Researcher: What surface of the target does the binder cover?

Modeller: It covers several strands, with neighbouring loops and helices, on an archaeal AMMECR1 domain-containing protein. The binder is a nanobody, and numbering is sequential along each chain. All structures and binding outcomes here are computed, with nothing measured.

Researcher: The target sequence is: MEVTILTKPEPYSEPKKMLPDLVRIGRDGLIVSRGPFSGLLLPQVAPECGFDAMDFLSQTCLKAGLPPDAWLDEDTEVQHFEAQIFAEAAPEREVIEKSYADTTCGT

The starting nanobody is: QVQLQESGGGSVQPGGSLTLSCAASGYTFSLAEMGWFRQAPGKENEGVAAIIIIFDIPTYADSVKGRFTISRDNAKDTVYLRMNSLKPEDTAIYYCASFDVSRVGSGEYDYWGQGTQVTVSS

Predicted structure:
């Protein structure tokens, strides 16, 4: 049985311009927030949609209802988290935990 | 089918308090981000507060920060907006809205409730 656990989101401490170098595609999920606006994309979204780090940052901003370059603004908080997968040997029945809905890219 | 149902609106004097509820059904609550929006007569819809359900992470508009608290109850698939120190400027129709964090979006919430009226007047 596999269990997915999300780590506690932490803000990036580095300058905003460095974020594209720090975002790990396929490992990091992102949260973008400014005022009442916030948005989250899970780690699997970027590789499934073919996003590089700049795309993923931009898409998370759009998810929050912010301009795609909002992650560069000092008023915008960008947090990261990752999914940790814990597997236990379960030779009996196959148990599939579907924690998240299927991803769709664009319309 | 996803449904969002607001409740708890009403009339209150300035300085009073109200708690709004938004009951959600028809989707996986833990994969939601839920928000409260409000629209006053003659004004555009504005964001008030939002919460990322899986992390219990709230965000607030500056105009309500310190006065409003958004929270979740995972057992009831419900989000609350506790509104304290209400002002006449808070008078509006309050809408609950939601989107799925596993999907790319266009910056608009996918699902909306029908709204509940909050009136703050002497």
């Amino acid at each position: 049985m596999e269990v997915t656990i999300l780590t506690k989101p932490e803000p990036y401490s580095e300058p905003k311009k460095m974020l594209p170098d720090l975002v790990r595609i396929g490992r990091d999920g992102l949260i973008v927030s400014r005022g009442p606006f916030s948005g989250l994309l899970l780690p699997q979204v970027a590789p499934e949609c073919g996003f590089d780090a700049m795309d993923f940052l931009s898409q998370t901003c759009l998810k929050a209802g912010l301009p795609p370059d909002a992650w560069l603004d000092e008023d915008t908080e960008v947090q990261h988290f990752e999914a940790q997968i814990f597997a236990e040997a379960a030779p009996e029945r196959e148990v599939i935990e579907k924690s998240y809905a299927d991803t769709t890219c664009g319309t | 089918q996803v449904q969002l149902q607001e409740s708890g609106g009403g009339s209150v004097q300035p300085g009073g308090s109200l708690t709004l509820s938004c009951a959600a059904s028809g989707y996986t609550f833990s994969l939601a981000e839920m928000g409260w929006f409000r629209q006053a007569p003659g004004k555009e819809n504005e964001g008030v507060a939002a919460i990322i359900i899986i992390f219990d992470i709230p965000t607030y508009a500056d105009s309500v920060k310190g006065r409003f608290t958004i929270s979740r109850d995972n057992a009831k698939d419900t989000v609350y907006l506790r509104m304290n120190s209400l002002k006449p400027e808070d008078t509006a129709i309050y809408y609950c809205a939601s989107f799925d964090v596993s999907r790319v979006g266009s910056g608009e919430y996918d699902y909306w409730g029908q709204g509940t009226q909050v009136t703050v007047s002497s």

The first step is Ser106→Gly in the binder's CDR3, where serine has no steady target contact. What happens?

Modeller: Predicted affinity holds level, so the start remains the baseline, the best design so far. Glycine only grazes target Leu62, and the serine side chain seems dispensable.

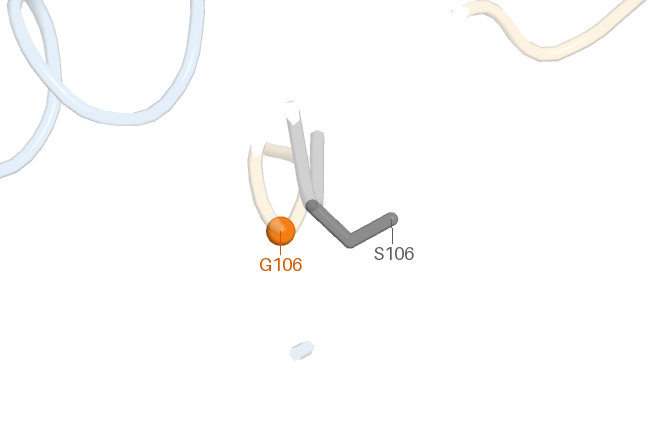
Ser106→Gly, with no target residue near enough to draw; close-ups show old side chains in gray, new ones in orange and target residues in blue. These views use one predicted model apiece and draw its polar contacts as dashes; the text follows the consensus of the predictions, so the two can differ.

Researcher: And Ser106→Ile, at the same site?

Modeller: The modelled interaction is about the same, and the baseline stays. Even this larger, hydrophobic side chain merely brushes target Leu62, suggesting a peripheral position.

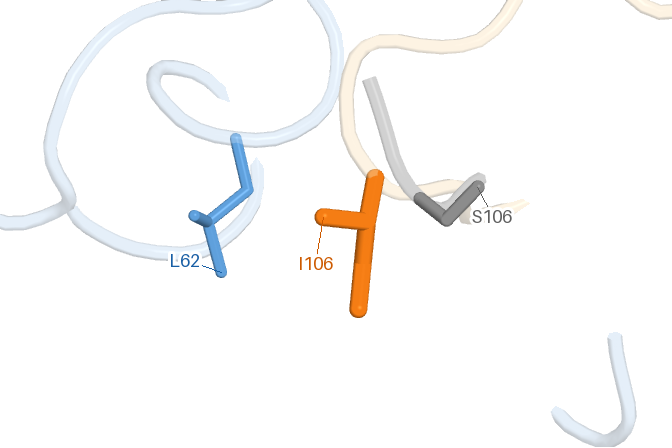
Ser106→Ile beside target Leu62.

Researcher: Phe99 in CDR3 packs against target Lys63. What does Phe99→Lys do?

Modeller: Predicted affinity rises sharply, making this the baseline. The lysine hydrogen-bonds to the backbones of target Ser38 and Lys63, and binder Arg103 gains packing on target Thr104. A long side chain ending in an amine can reach backbone carbonyls that a phenyl ring cannot hydrogen-bond with, which probably explains the gain.

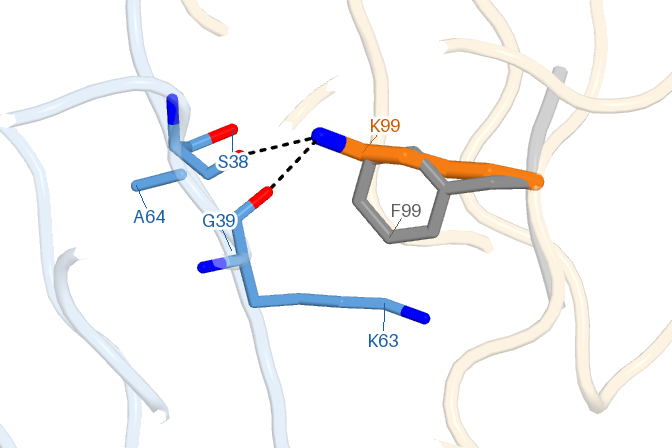
Phe99→Lys with target Ser38, Gly39, Lys63 and Ala64.

Researcher: What about Val101→Gly with Ser106→Tyr? The valine packs on target Leu40, and the serine now skims target Leu62 and Gly65.

Modeller: The modelled interface deteriorates, so neither is kept. Glycine makes a backbone hydrogen bond with target Leu42, while tyrosine packs on target Leu62 and Gly65 and bonds to the latter's backbone. However, binder Thr59 loses its hold on target Pro36. That loss and the missing valine side chain may outweigh the additions.

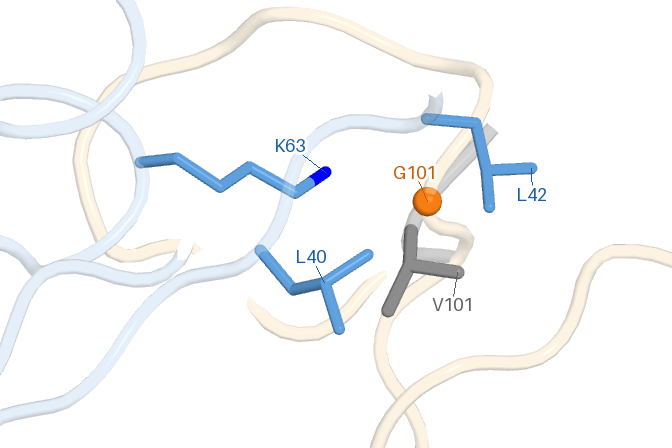
Val101→Gly with target Leu40, Leu42 and Lys63.

Researcher: Next come Thr28→Lys, Ile52→Ala and Ser106→Gln. Of the old residues, only Ile52 in CDR2 has firm contacts, with target Ile31 and Leu40.

Modeller: The modelled interaction gets weaker, and the baseline stands. Lysine bonds to the backbone of target Ser99, glutamine makes only glancing contacts, and alanine scarcely reaches target Leu40. Lost hydrophobic packing at 52 is a plausible cause, though it is not isolated.

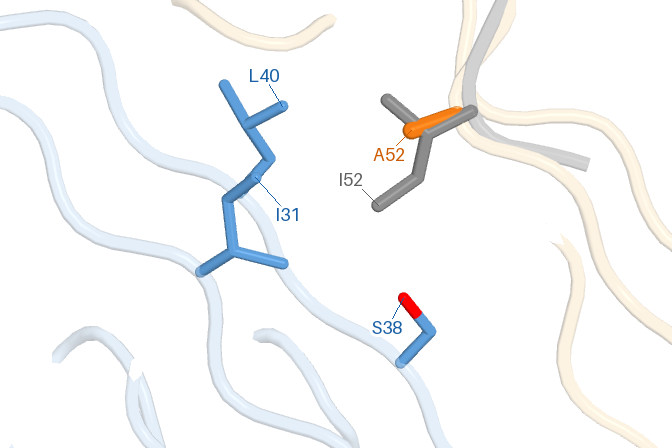
Ile52→Ala with target Ile31, Ser38 and Leu40.

Researcher: How do Thr59→Asp and Asp100→Tyr fare? Thr59 packs on target Pro36 and bonds to its backbone, and Asp100 uses its own backbone to bond with target Lys63.

Modeller: Predicted affinity falls steeply, and both are dropped. The tyrosine keeps the backbone bond, but the new aspartate only brushes the target around Pro36. It lacks threonine's methyl group and hydroxyl donor, which could explain that loss, although the change at 100 may also contribute.

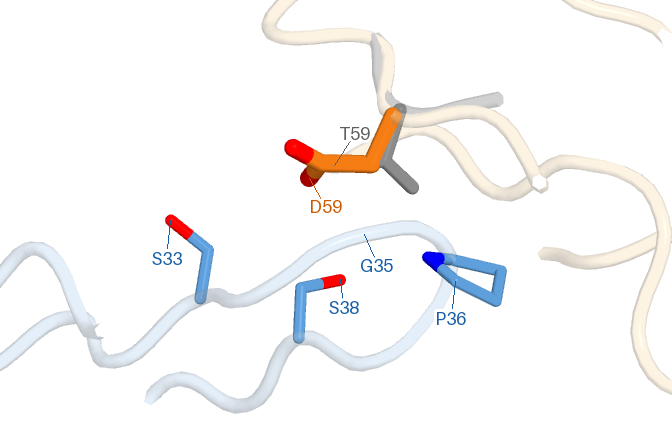
Thr59→Asp with target Ser33, Gly35, Pro36 and Ser38.

Researcher: Phe55 in CDR2 packs on target Leu6, Pro9, Ile31, Leu40 and Phe81. What comes of Phe55→Met?

Modeller: The modelled interaction weakens, so phenylalanine stays. Methionine reaches the same residues except target Ile31, which binder Ile52 also loses. A broad, rigid ring probably fills this hydrophobic patch better than a thin, flexible chain.

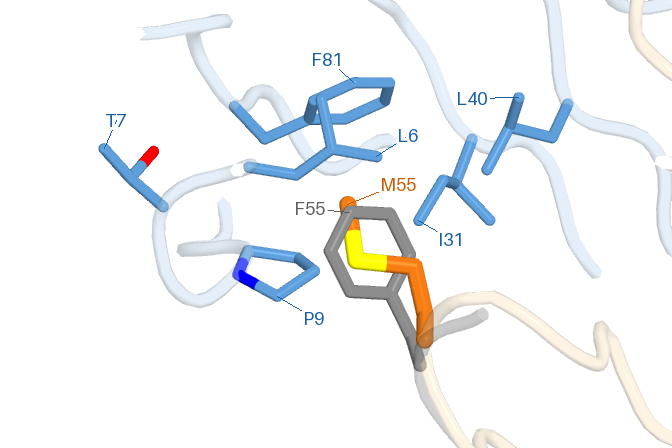
Phe55→Met with target Leu6, Pro9, Ile31, Leu40 and Phe81.

Researcher: And Thr28→Ser in CDR1, where threonine has no lasting contact?

Modeller: Predicted affinity is essentially unchanged, as is the baseline. Binder Ile54 picks up packing on target Ile96, but the serine itself stays unengaged, so the lost methyl seems unimportant.

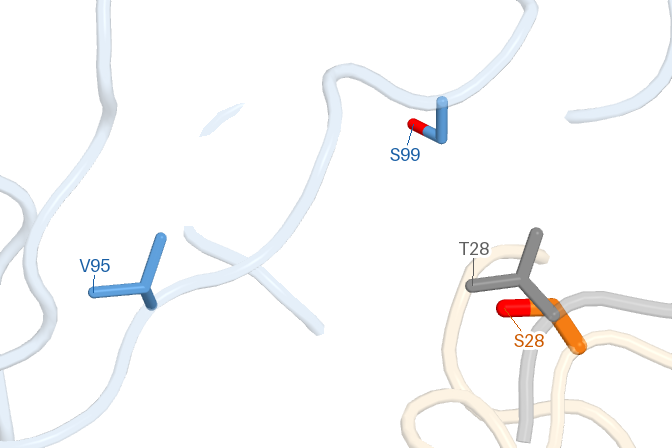
Thr28→Ser near target Val95 and Ser99.

Researcher: Consider Phe55→Leu with Val104→Ile. Phe55 fills that hydrophobic patch, while Val104 packs on target Leu41, Phe51 and Cys105 and pairs backbones with target Thr104.

Modeller: The modelled interface deteriorates, and the pair is discarded. Isoleucine preserves the valine's contacts, but leucine misses target Ile31 and Leu40, and binder Thr59 lets go of target Pro36. Given the methionine result, losing the ring is the likelier cause.

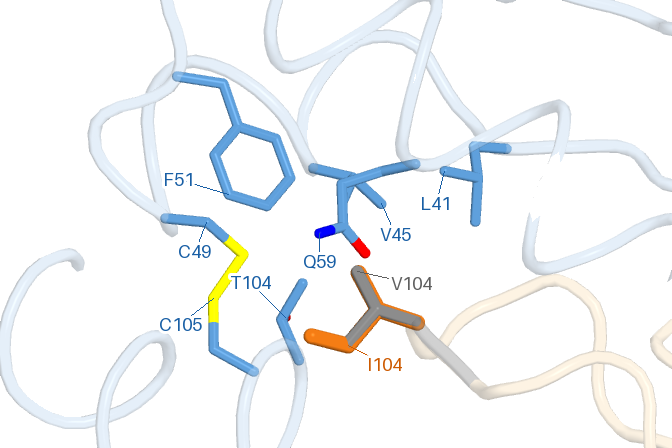
Val104→Ile with target Leu41, Phe51, Thr104 and Cys105.

Researcher: What about Leu31→Ile, Glu33→Lys and Val101→Phe? Leu31 packs on target Ile96 and Tyr100, Glu33 packs on and hydrogen-bonds to target Ser38, and Val101 rests on target Leu40.

Modeller: The modelled interaction gets much weaker, leaving the baseline in place. Isoleucine has no steady contact, the new lysine bonds to the backbone of target Ser38, and phenylalanine spreads across target Leu40, Leu42, Ile96 and Tyr100. Meanwhile binder Lys99 loses its bond to target Ser38, and binder Asp100 its bond to target Lys63. Competition between the binder's lysines, or crowding by the ring, may disturb CDR3.

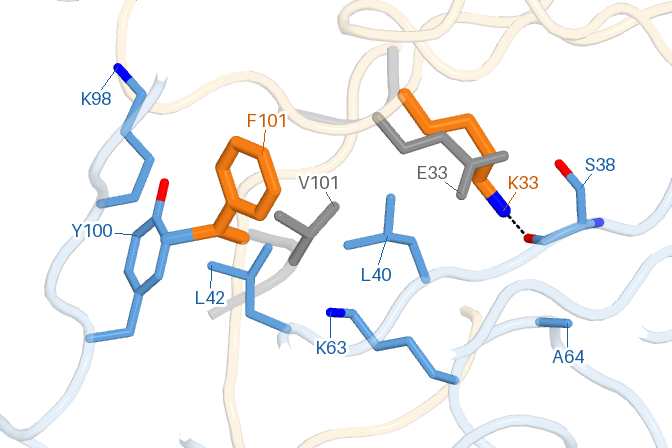
Val101→Phe and Glu33→Lys with target Ser38, Leu40, Leu42, Lys63 and Tyr100.

Researcher: Now Ile52→Arg, Lys99→Gly and Ser102→Phe. The old residues supply, respectively, packing on target Ile31 and Leu40, bonds to the target's Ser38 and Lys63 backbones, and packing on target Tyr100.

Modeller: Predicted affinity drops a long way, and none is retained. The binder has no reliable placement, so its contacts cannot be read. Putting a charge against hydrophobic residues and removing the lysine's bonds are both plausible causes.

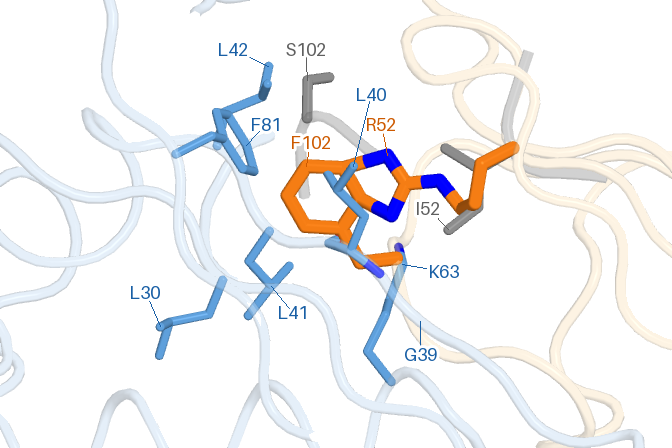
Ser102→Phe and Ile52→Arg laid onto the earlier design's pose, with target Leu40, Leu42, Lys63 and Phe81.

Researcher: And Val101→Ile with Gly105→Ser? The valine sits on target Leu40, and the glycine lightly touches target Gln59, Leu62 and Lys63.

Modeller: The modelled interface improves, and both enter the baseline. Isoleucine still packs on target Leu40, serine skims target Leu62 and Lys63, and binder Thr59 shifts its hydrogen bond from target Pro36 to Gly35. These similar contacts do not explain the gain; snugger packing or a stiffer loop might.

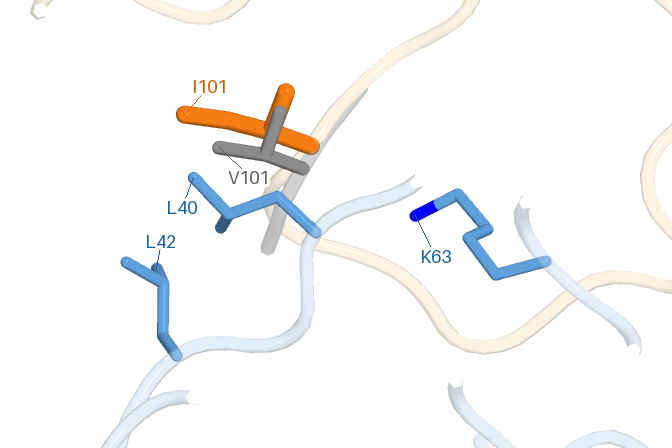
Val101→Ile with target Leu40, Leu42 and Lys63.

Researcher: What follows from Leu31→Asp, Ala50→Gly and Ser102→Lys? Here Leu31 packs on target Ile96, Ala50 grazes target Pro36 and Ser38, and Ser102 grazes target Leu42.

Modeller: Predicted affinity rises, and all three join the baseline. Aspartate has no steady contact and glycine just brushes target Pro36, but lysine packs on target Leu42 and Tyr100, presumably through its hydrocarbon stem. Binder Glu33 moves from target Ser38 to pack on Gly39 and Leu40, bonding to the latter's backbone, while binder Thr59 loses its bond to target Gly35. The new packing may help, but no single change can take the credit.

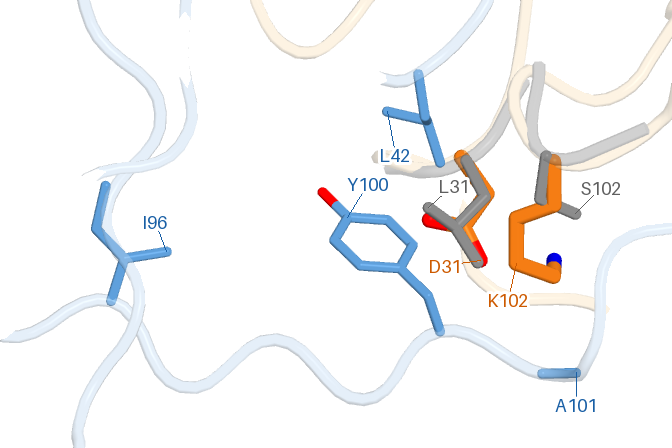
Ser102→Lys and Leu31→Asp with target Leu42, Ile96 and Tyr100.

Researcher: In this baseline, Glu33 also forms a salt bridge with target Lys63. What does Glu33→Lys do alone?

Modeller: The modelled interaction gets weaker, so glutamate stays. Lysine only packs on target Ser38, giving up the salt bridge and the bond to target Leu40. Binder Lys99 again loses its bond to target Ser38, and binder Lys102 leaves target Tyr100. An acid probably suits this spot because it offsets nearby lysines on both chains.

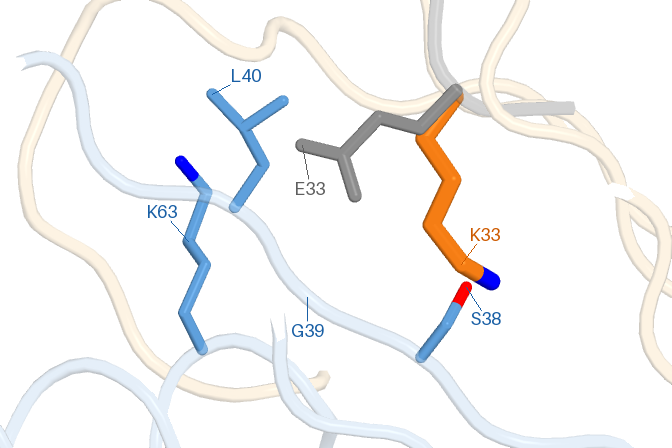
Glu33→Lys with target Ser38, Gly39, Leu40 and Lys63.

Researcher: How about Ile52→Leu with Ser106→Leu? Ile52 lies against target Ile31 and Leu40, and Ser106 hardly meets target Leu62 and Gly65.

Modeller: Predicted affinity falls, and the baseline holds. Leucine at 52 keeps both partners and leucine at 106 packs on target Leu62, but binder Glu33 loses its packing on target Gly39 and Leu40. Since single changes at 106 were neutral, the altered branching at 52 is a tentative suspect.

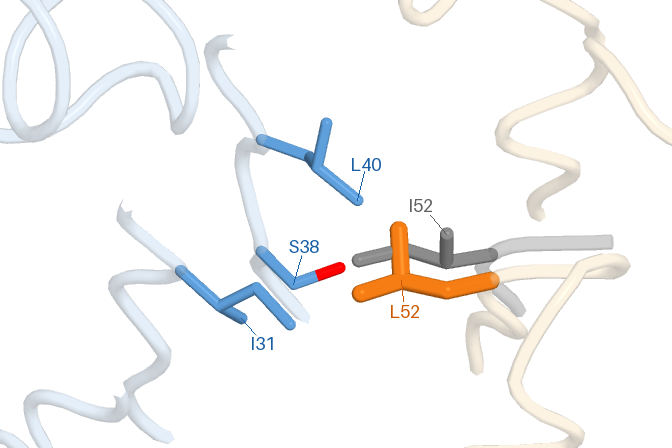
Ile52→Leu with target Ile31, Ser38 and Leu40.

Researcher: Take Asp31→Arg, Ile52→Tyr and Asp100→Gln. Asp31 has no steady partner, Ile52 packs as before, and the backbone of Asp100 bonds to target Lys63.

Modeller: The modelled interface deteriorates badly, so these are set aside. No dependable pose emerges to show why. Tyrosine may be too bulky at 52, and losing both acids may be unfavorable near the target's lysines.

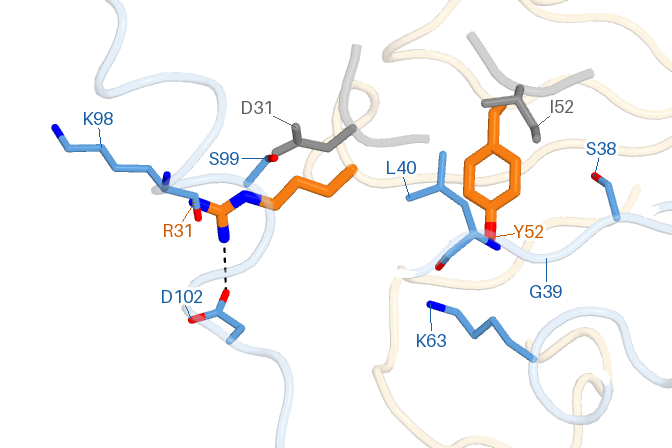
Ile52→Tyr and Asp31→Arg with target Ser38, Leu40, Lys63 and Lys98.

Researcher: And Phe55→Ser, Ile57→Leu and Arg103→Leu? Phe55 covers the hydrophobic patch, Ile57 packs on target Pro9, and the backbone of Arg103 bonds to target Lys63.

Modeller: The modelled interaction is weaker, and none is adopted. Serine retains only target Pro9, leucine at 57 moves to target Ile31, and leucine at 103 keeps the backbone bond. Binder Lys102 also loses target Tyr100. Uncovering the patch is a likely cost, consistent with the other replacements of Phe55.

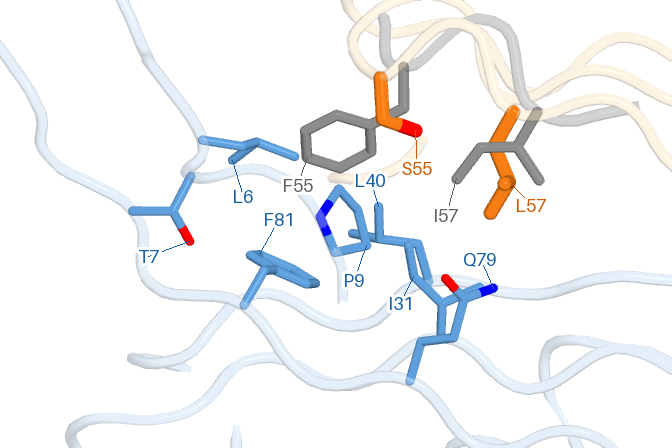
Phe55→Ser and Ile57→Leu with target Leu6, Pro9, Ile31, Leu40 and Phe81.

Researcher: Which design comes out best overall?

Modeller: The one carrying Leu31→Asp, Ala50→Gly, Phe99→Lys, Val101→Ile, Ser102→Lys and Gly105→Ser. Its predicted affinity is far above the start's, and its interface is modelled with confidence.

Its sequence is: QVQLQESGGGSVQPGGSLTLSCAASGYTFSDAEMGWFRQAPGKENEGVAGIIIIFDIPTYADSVKGRFTISRDNAKDTVYLRMNSLKPEDTAIYYCASKDIKRVSSGEYDYWGQGTQVTVSS

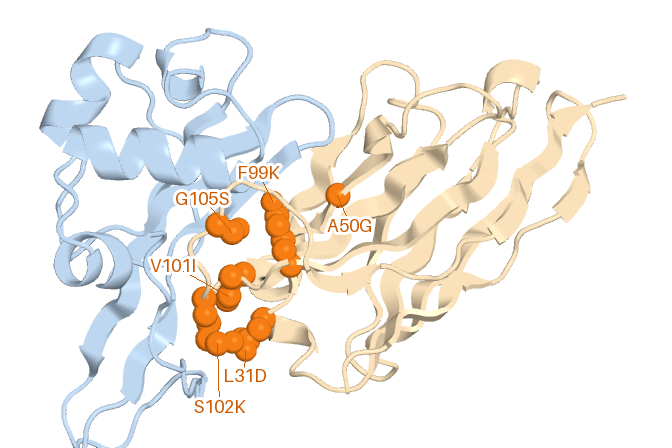
The final complex, with the target in pale blue, the binder in pale orange and side chains that differ from the start as orange spheres.

Researcher: So what does this target want from a binder?

Modeller: The predictions favor hydrophobic cover for the target's Leu6, Pro9, Ile31, Leu40 and Phe81, supplied by an aromatic ring at binder 55 and isoleucines at 52, 54 and 57. Beside this, binder Thr59 holds target Pro36.

The polar centre favors lysine at binder 99, bonding to the target's Ser38 and Lys63 backbones, and glutamate at binder 33, pairing with target Lys63. The CDR3 backbone at 100, 103 and 107 adds bonds to target Lys63 and Leu62. With less isolated evidence, the predictions also favor a branched hydrophobic residue at binder 101 against target Leu40, and a long side chain at binder 102 across target Leu42 and Tyr100.

Binder positions 28 and 106 offer little in the single changes tried. The predictions argue against losing the ring at 55 or reversing the charge at 33. Every design replacing Ile52, Thr59 or Asp100 also has lower predicted affinity, though always alongside other changes. New contacts seem to be worth little when they come at the expense of this core.